Reshaping a nanobody interface on the sulfur carrier protein ThiS

This site posed the problem of covering exposed greasy side chains while also satisfying the charges and backbone groups around them. The target was ThiS from Verrucomicrobiota, and the binder was a nanobody, numbered here sequentially along its chain. All structures and effects on binding came from computation, not experiment.

Target sequence: MKIVANSKELNVEEQTTISELISSLGKNPMRCVVELNGEAMPYSKFANINLKEGDILEIMQIVAGG

Starting nanobody: QVQLQESGGGLVQAGGSLRLSCAASGGTSSIDLMAWFRQAPGKAREFAAGIYTGDGRTDYEDSVKGRFTISRDNAKNTMYLQMNSLKPEDTAVYYCAALVKSEESTEDDPAYDAYWGKGTQVTVSS

Backbone model:
């Protein structure tokens, strides 16, 4: 299924969670803040929310490169 | 609930300076980290600078190091971003964020939940 993350279209498996998506991008979910379809998403939901076709995510790292 | 109010945005020529402010209210004792994120036209919102409320430690995105300085007034729960040597690529909406440790965090390696301001426009002309 197709989703958009940080303005880039991606194909992900059905039942992919927010946490799994972040990890697949090489990022640590504990260091990210997320908006899903414009709604701020608490960290406690990252492992429990499955992505849907057409979901739009902003995945933002709290601390810049290092 | 944490509420944030940004100010200080505007239009400035390249090489100029601006100072952004972000005043926090409501539940402010729970804020562990305050940060500025920015969103340039057509791009994702990205971390620019952050300051920890406890010890005042700071962190900066590489492209702003040496030009931007984040600071905080301990008494007013207000953070500032001094932006010097501004470039056209600094043009963005700047969002204040208050970061509260997530319920599932540990003290050693916390995760955060974000509360956002409305954003303030910074435009740097050539």
């Amino acid at each position: 299924m197709k989703i958009v993350a940080n303005s880039k279209e991606l194909n992900v498996e059905e039942q992919t969670t927010i946490s799994e998506l972040i990890s697949s991008l090489g990022k640590n979910p504990m260091r990210c803040v997320v908006e899903l379809n414009g709604e701020a998403m608490p960290y406690s939901k990252f492992a429990n929310i499955n992505l849907k076709e057409g979901d739009i995510l902003e995945i933002m790292q709290i601390v810049a490169g290092g | 609930q944490v509420q944030l109010q940004e100010s200080g945005g505007g239009l400035v020529q390249a090489g100029g300076s601006l100072r952004l402010s972000c005043a926090a209210s409501g539940g402010t004792s729970s804020i562990d980290l305050m940060a500025w994120f920015r969103q340039a036209p057509g791009k994702a919102r990205e971390f620019a600078a952050g300051i920890y409320t406890g010890d005042g430690r700071t962190d900066y995105e590489d492209s702003v190091k040496g030009r931007f300085t984040i600071s905080r007034d301990n008494a007013k729960n207000t953070m500032y971003l001094q932006m010097n040597s501004l470039k056209p690529e600094d043009t963005a909406v700047y969002y204040c964020a208050a970061l509260v440790k997530s319920e599932e965090s540990t003290e050693d390696d916390p995760a955060y939940d974000a509360y956002w301001g409305k954003g303030t426009q910074v435009t740097v002309s050539s």

At the start, nanobody framework residues Phe37, Arg45 and Trp116 met target Met60, Phe47 covered target Ile62 and Val63, and Arg45 formed a salt bridge with target Glu35. CDR3 reached target Met30, Arg31, Val33, Ile62 and the stretch from Pro42 to Ser44. This design was the first baseline. All substitutions below were in the nanobody, in CDR3 unless noted.

What Leu99→Tyr/Asp109→Gln/Pro110→Lys did to predicted binding was weaken it greatly. Leu99 had rested on target Ile62, while Asp109 formed a salt bridge with target Arg31 and the Pro110 backbone hydrogen-bonded to it. No reliable complex emerged. Trading an acid for a base near that arginine may have hurt, as may the bulkier tyrosine.

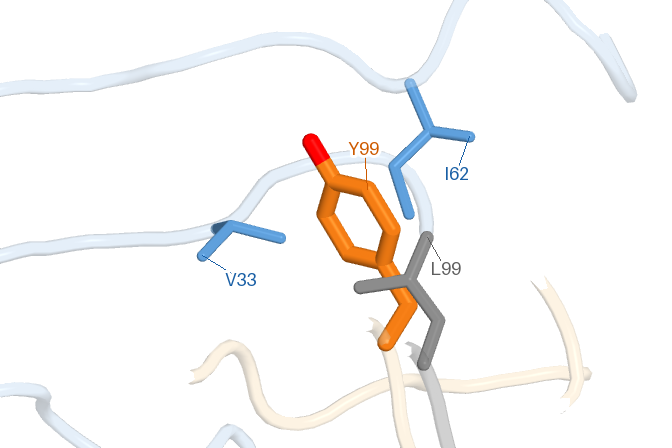
Leu99→Tyr beside target Val33 and Ile62, with the old side chain gray, the new one orange and target residues blue. Throughout, dashed lines are the polar contacts of just the one model drawn; a bond that most other predictions lack is treated as absent in the text.

Asp108→Glu/Ala111→Pro seemed to enhance predicted affinity, and the pair became part of the baseline. Position 108 had no lasting target contact either way. Pro111 kept alanine's contacts with target Met30 and Tyr43, the Asp109 backbone gained a hydrogen bond to target Arg31, and Ser102 drew back from Tyr43. Proline plausibly stiffened the loop while offering a nonpolar ring, though its share of the gain was not isolated.

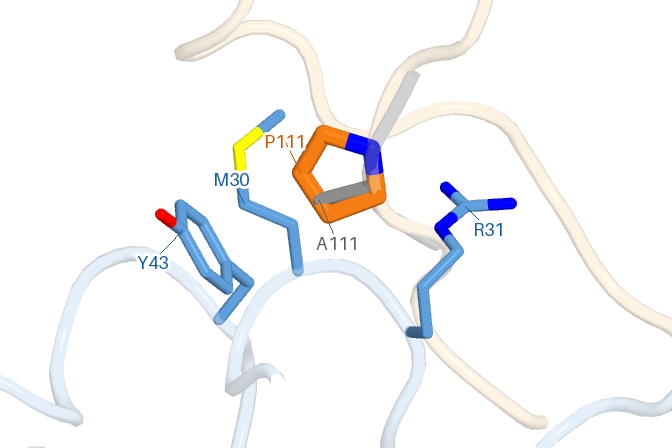
Ala111→Pro with target Met30, Arg31 and Tyr43.

For Pro110→Ile/Pro111→Ile/Ala114→Arg, computed binding was far weaker than the baseline's, with no dependable placement on the target. The prolines had engaged target Arg31, Met30 and Tyr43, and Ala114 had sat against target Val33. Removing both rings probably loosened the loop, and a long, charged arginine seemed ill suited to a small nonpolar contact.

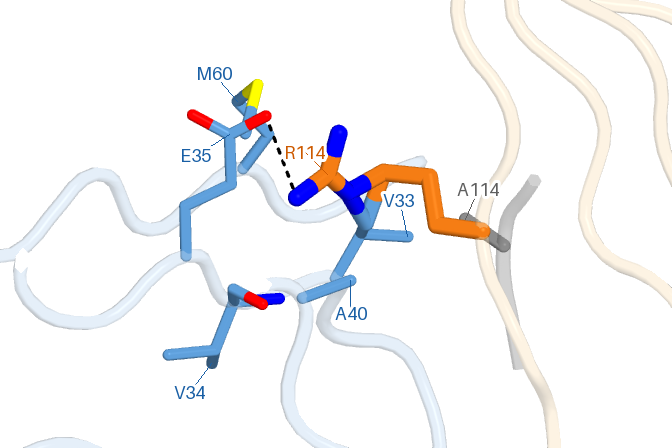
Ala114→Arg with target Val33, Val34, Glu35, Ala40 and Met60.

What Asp59→Ile/Tyr112→Met/Asp113→Ile did was sharply weaken predicted binding, leaving the pose uncertain. Asp59, in CDR2, had hydrogen-bonded to the backbone of target Gly65. Asp113 had done likewise with target Tyr43 while lying against Pro42, and Tyr112 had covered target Ile62. Isoleucine side chains cannot accept hydrogen bonds, which offered one likely explanation.

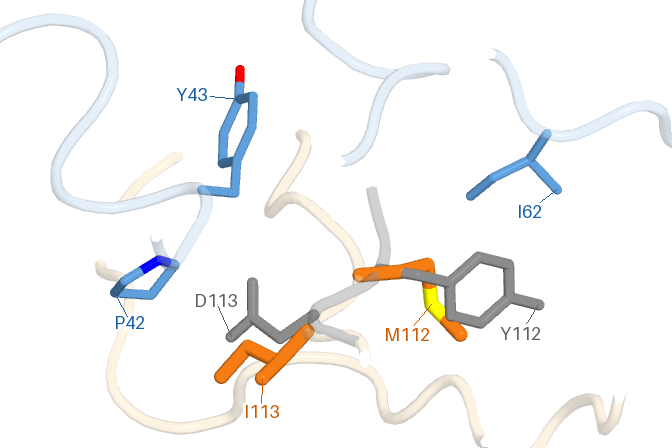
Tyr112→Met and Asp113→Ile, laid onto the earlier design's pose, with target Pro42, Tyr43 and Ile62.

Leu33→Phe/Ser102→Gln/Pro110→Tyr seemed to diminish predicted affinity severely, and no convincing complex formed. Leu33, in CDR1, had only grazed target Ile62, as Ser102 had target Tyr43, while Pro110 bonded to target Arg31 through its backbone. Every replacement was larger, so crowding or a shifted loop was conceivable.

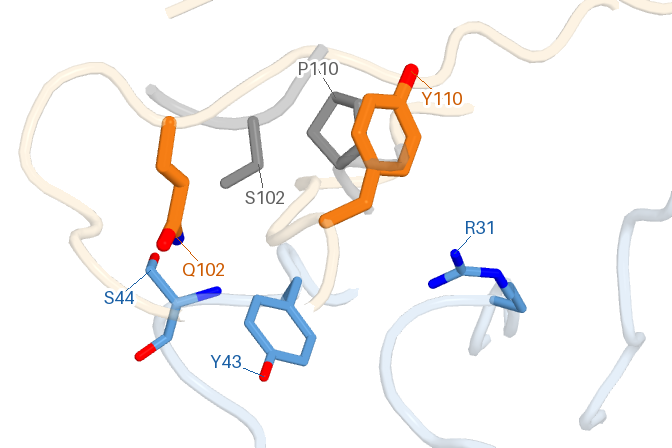
Pro110→Tyr and Ser102→Gln near target Arg31, Tyr43 and Ser44.

With Lys101→Leu/Asp109→Asn, modelled binding was on par with the baseline's, and the baseline stayed. Neither residue at 101 held a steady contact. Asn109 kept the backbone hydrogen bond to target Arg31 and added another hydrogen bond to it. A negative charge at 109 therefore looked dispensable, and the added bond brought no evident net benefit.

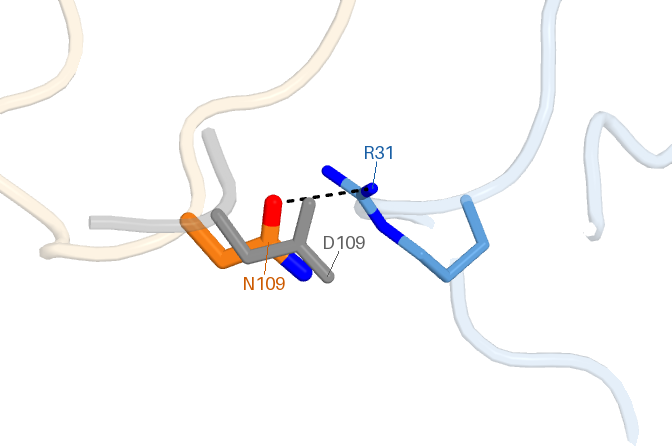
Asp109→Asn beside target Arg31.

What Lys101→Leu/Ser105→Ala/Pro110→Arg did to predicted binding was strengthen it, and all three joined the baseline. Leu101 still made no steady contact, and Ala105 gave up serine's faint touch on target Met30. Arg110 only brushed Met30, and the backbone bonds from 109 and 110 to target Arg31 disappeared. Elsewhere, framework Gln39 gained a hydrogen bond to target Glu58, Glu104 met target Tyr43, and Asp109 settled against Met30. The benefit may thus have come from a reseated interface more than from the new side chains' own contacts.

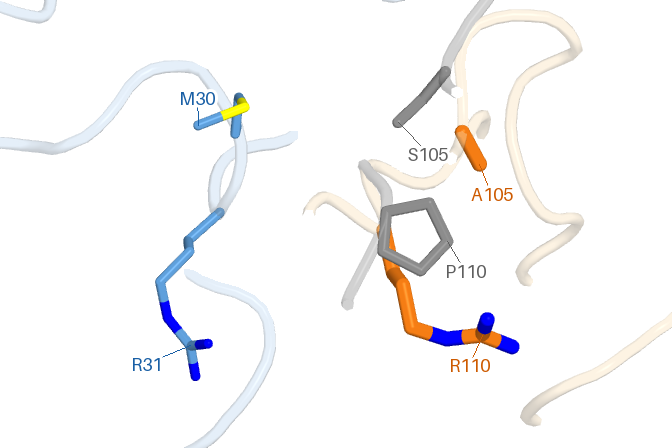
Pro110→Arg and Ser105→Ala with target Met30 and Arg31.

Ser102→Leu/Pro111→Ser/Tyr112→Trp seemed to cut predicted affinity drastically, with no trustworthy pose. In the new baseline Ser102 lay against target Tyr43, Pro111 against Met30 and Tyr43, and Tyr112 against Ile62. Serine offered less nonpolar surface and rigidity than proline, while leucine and tryptophan may have needed more room than was available.

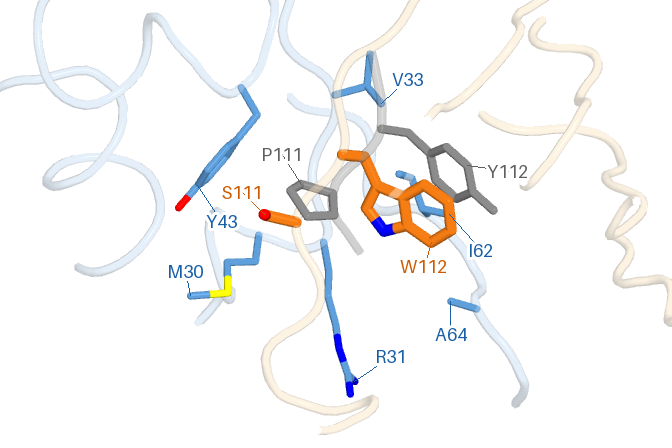
Tyr112→Trp and Pro111→Ser with target Met30, Arg31, Val33, Tyr43, Ile62 and Ala64.

The Tyr52→Leu/Asp109→Ser design had weaker computed binding than the baseline. Position 52, in CDR2, made no steady contact before or after. Ser109 only skimmed target Met30, which aspartate had contacted more fully. The shorter side chain might explain the loss, although Tyr52 could have mattered indirectly.

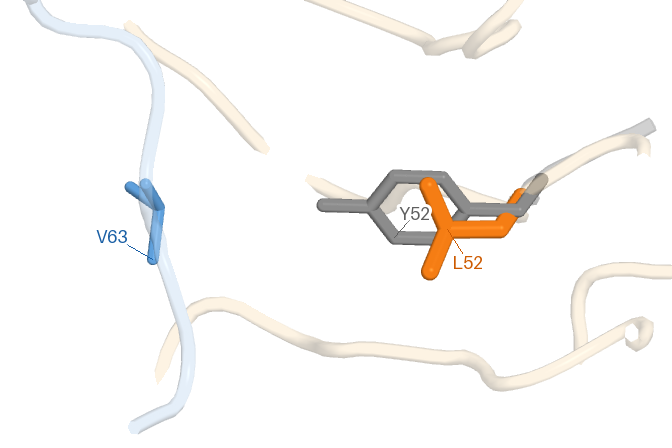
Tyr52→Leu near target Val63.

What Glu104→Arg/Asp109→Gln/Asp113→Met did to modelled binding was weaken it badly, and the complex could not be placed reliably. The three acids had contacted target Tyr43 and Ser44, Met30, and Pro42, respectively. Methionine was a poor stand-in for Asp113's hydrogen bond to the Tyr43 backbone, and the loop's large shift toward positive charge may have added to the damage.

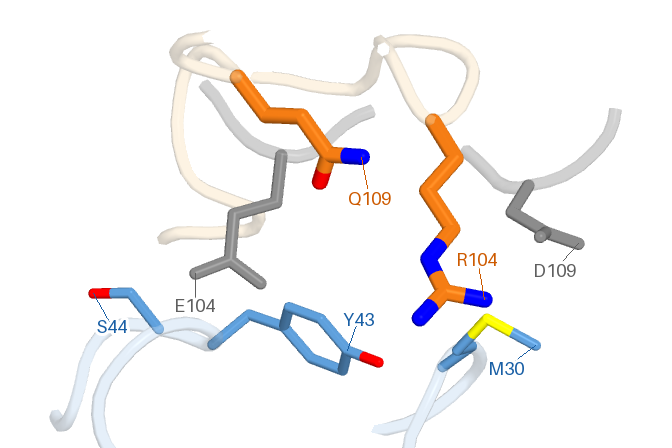
Glu104→Arg and Asp109→Gln, laid onto the earlier design's pose, with target Met30, Tyr43 and Ser44.

Leu99→His/Pro111→Asp/Ala114→Gly seemed to lower predicted affinity steeply, leaving no clear binding mode. The original residues had all met nonpolar target surface: Ile62, Met30 with Tyr43, and Val33. Histidine and aspartate brought polar groups that are costly to bury, and glycine removed the methyl facing Val33, so each change plausibly eroded the hydrophobic fit.

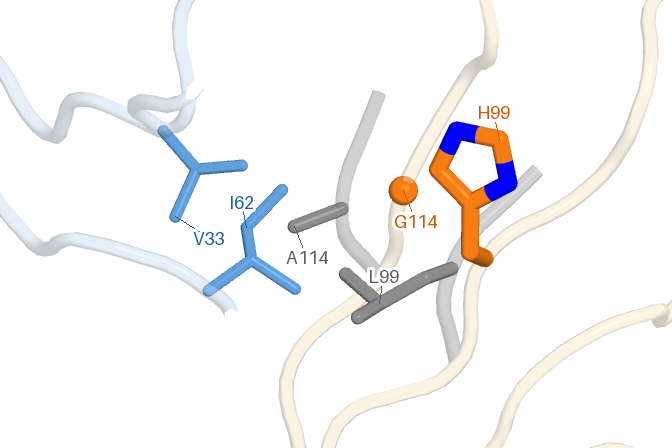
Leu99→His and Ala114→Gly, laid onto the earlier design's pose, with target Val33 and Ile62.

For Glu104→Tyr/Tyr112→Asp, predicted binding fell far below the baseline's, and the pose was unresolved. Glu104 had lain along target Tyr43 and Ser44, and Tyr112 over target Ile62. A short carboxylate was an unlikely substitute for an aromatic ring against isoleucine, though the new bulk at 104 could also have contributed.

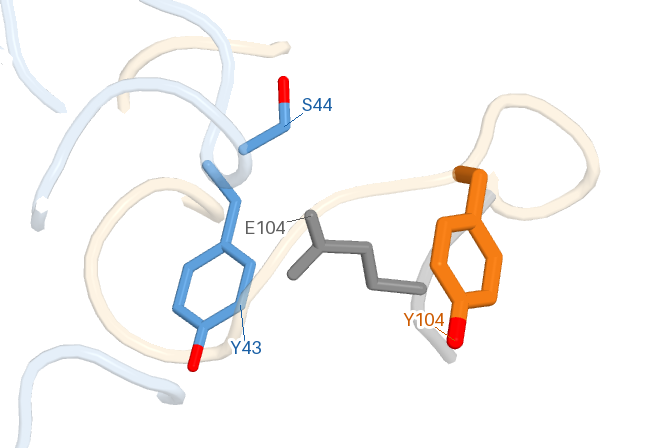
Glu104→Tyr, laid onto the earlier design's pose, with target Tyr43 and Ser44.

What Arg110→Val/Tyr112→Val/Asp113→Thr did was greatly weaken computed binding, with no credible complex. Arg110 had been marginal at target Met30, but Tyr112 covered target Ile62 and Asp113 bonded to the target Tyr43 backbone. Valine lacked tyrosine's reach, and three beta-branched residues, which favor extended backbone, may have distorted the loop.

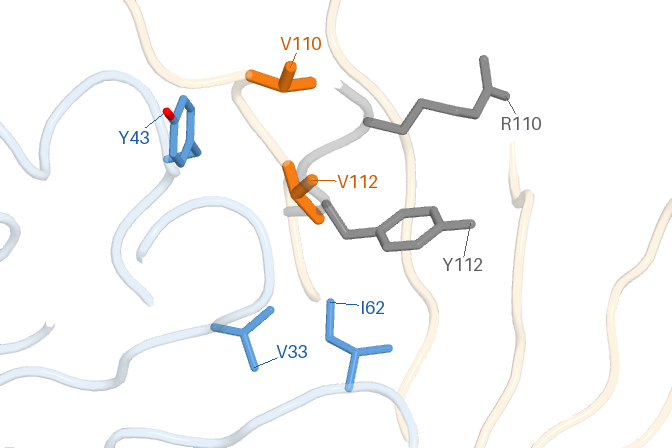
Tyr112→Val and Arg110→Val, laid onto the earlier design's pose, with target Val33, Tyr43 and Ile62.

Tyr52→Ser/Asp109→Val/Pro111→Ala seemed to reduce predicted affinity heavily, and no firm pose was found. Tyr52 had no steady contact to lose, whereas Asp109 and Pro111 both adjoined target Met30. Alanine at 111 had been compatible with the starting complex, so the old contacts did not fully explain so large a drop.

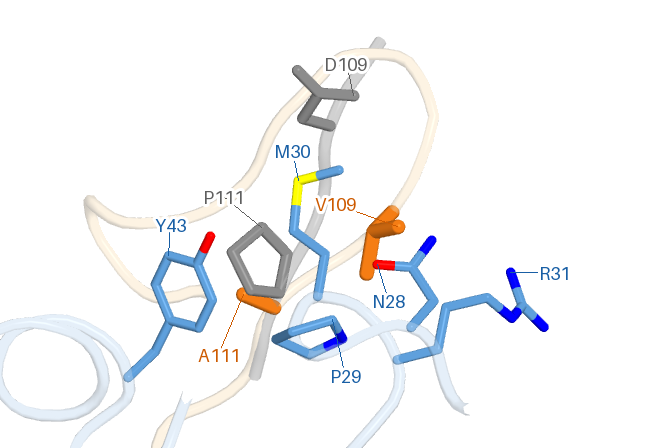
Asp109→Val and Pro111→Ala, laid onto the earlier design's pose, with target Asn28, Pro29, Met30, Arg31 and Tyr43.

With Leu99→Ile/Glu104→Asp, modelled binding was much weaker than the baseline's, and the pose was again doubtful. Both substitutions preserved chemical class. Isoleucine moved the branch point of the side chain facing target Ile62, and aspartate shortened the reach toward target Tyr43 and Ser44. This suggested that exact shape mattered at one or both positions.

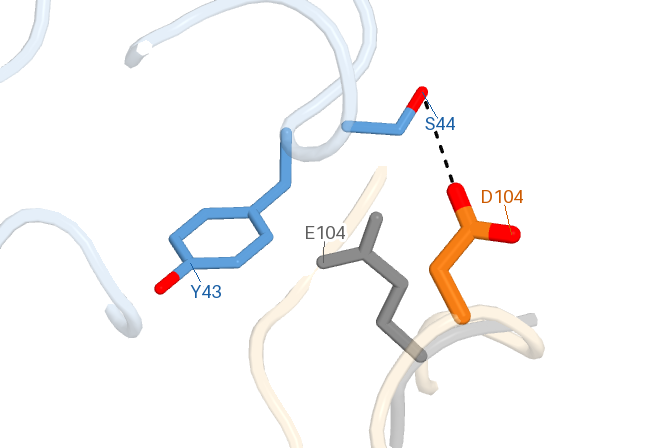
Glu104→Asp beside target Tyr43 and Ser44.

What Tyr112→Leu/Asp113→Met did to predicted binding was weaken it markedly, with no reliable docking. Leucine stayed hydrophobic but lacked the broad ring that had covered target Ile62, and methionine gave up the carboxylate suited to the target Tyr43 backbone. Greasiness alone apparently could not replace this pair.

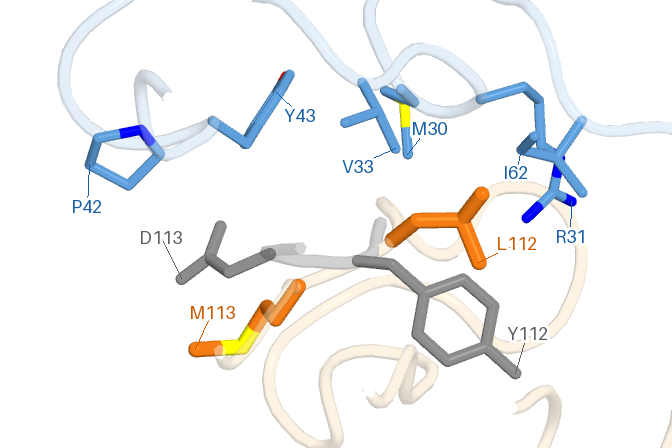
Tyr112→Leu and Asp113→Met with target Met30, Arg31, Val33, Pro42, Tyr43 and Ile62.

Tyr52→Phe/Ser102→Gly/Pro111→Ala seemed to diminish predicted affinity greatly. A pose was obtained, in which Phe52 newly met target Ala64 and Gly65, and Ala111 kept target Met30 and Tyr43 while adding a backbone-to-backbone hydrogen bond with Met30. However, Gly102 lost Tyr43, Gln39 lost its bond to target Glu58, and Glu104 left target Ser44. The new contacts evidently did not compensate, perhaps because glycine and the loss of proline made CDR3 floppier.

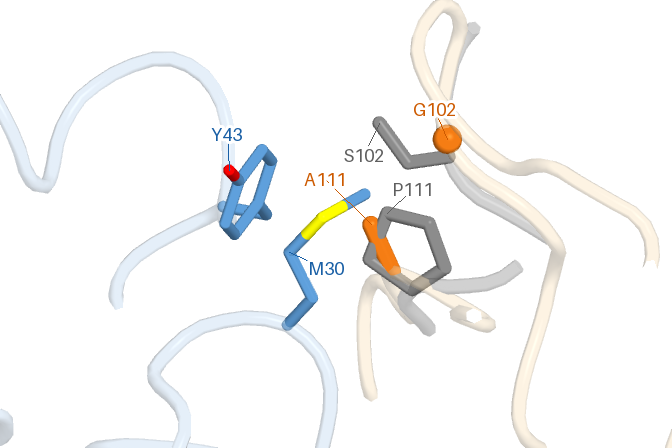
Pro111→Ala and Ser102→Gly with target Met30 and Tyr43.

The Ser102→Trp/Pro111→Val design showed far weaker computed binding than the baseline and no settled pose. Both original residues had touched target Tyr43, and Pro111 also target Met30. Tryptophan may have overfilled serine's space, while valine kept proline's nonpolar character without its backbone constraint.

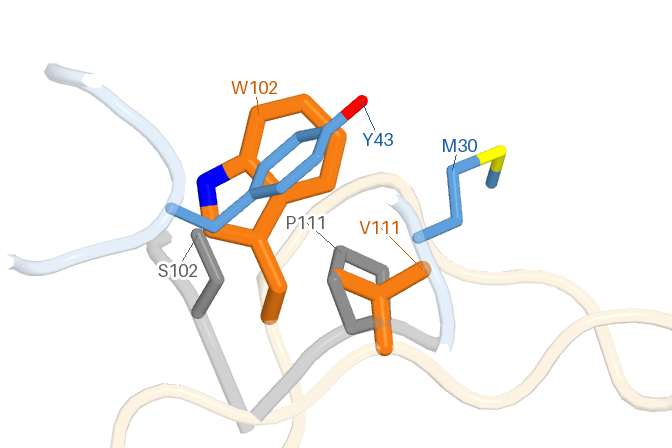
Pro111→Val and Ser102→Trp with target Met30 and Tyr43.

What Asp59→Met/Leu99→Asp did to predicted binding was weaken it severely, leaving the complex ill defined. In this baseline Asp59 only grazed target Val63, whereas Leu99 rested on target Ile62. Placing a charge against that hydrocarbon was the likelier culprit, though the two changes were not separated.

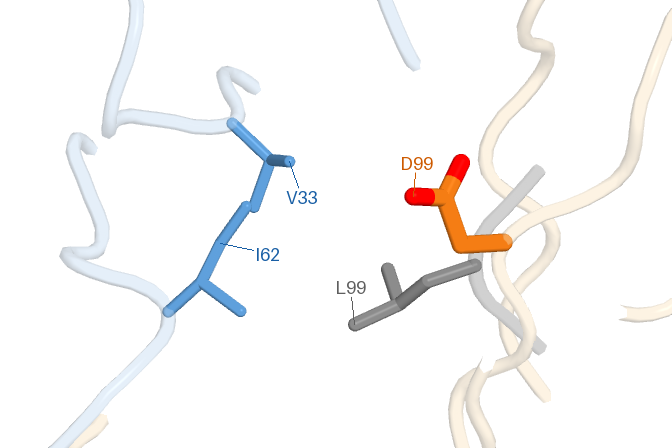
Leu99→Asp, laid onto the earlier design's pose, with target Val33 and Ile62.

The best design overall therefore carried Lys101→Leu/Ser105→Ala/Asp108→Glu/Pro110→Arg/Ala111→Pro. Its predicted binding was far better than the start's, with moderate confidence in the modelled interface.

Best nanobody: QVQLQESGGGLVQAGGSLRLSCAASGGTSSIDLMAWFRQAPGKAREFAAGIYTGDGRTDYEDSVKGRFTISRDNAKNTMYLQMNSLKPEDTAVYYCAALVLSEEATEEDRPYDAYWGKGTQVTVSS

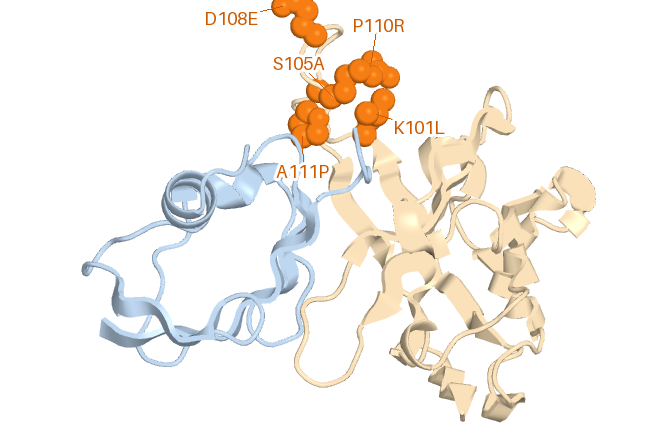
The whole final complex, with the target pale blue, the nanobody pale orange and side chains that differ from the start as orange spheres.

The predictions favored shape-matched nonpolar cover for this target: nanobody Leu99 and aromatic Tyr112 on target Ile62, small Ala114 on Val33, and rigid Pro111 against Met30 and Tyr43. They also favored keeping Asp113 for the target Tyr43 backbone, small Ser102 beside Tyr43, Glu104 reaching Ser44, and Asp109 against Met30. The framework, never varied, supplied Phe37, Arg45 and Trp116 around target Met60, Phe47 over Ile62 to Ala64, and polar links from Arg45 and Gln39 to Glu35 and Glu58. Bonds to target Arg31 appeared optional.

The predictions argued against charge at the nonpolar contacts, bulk at 102, and replacing Pro111, Tyr112 or Asp113, and even conservative swaps at 99 and 104 fared poorly together. Because every design combined substitutions, these preferences remained inferences about individual positions.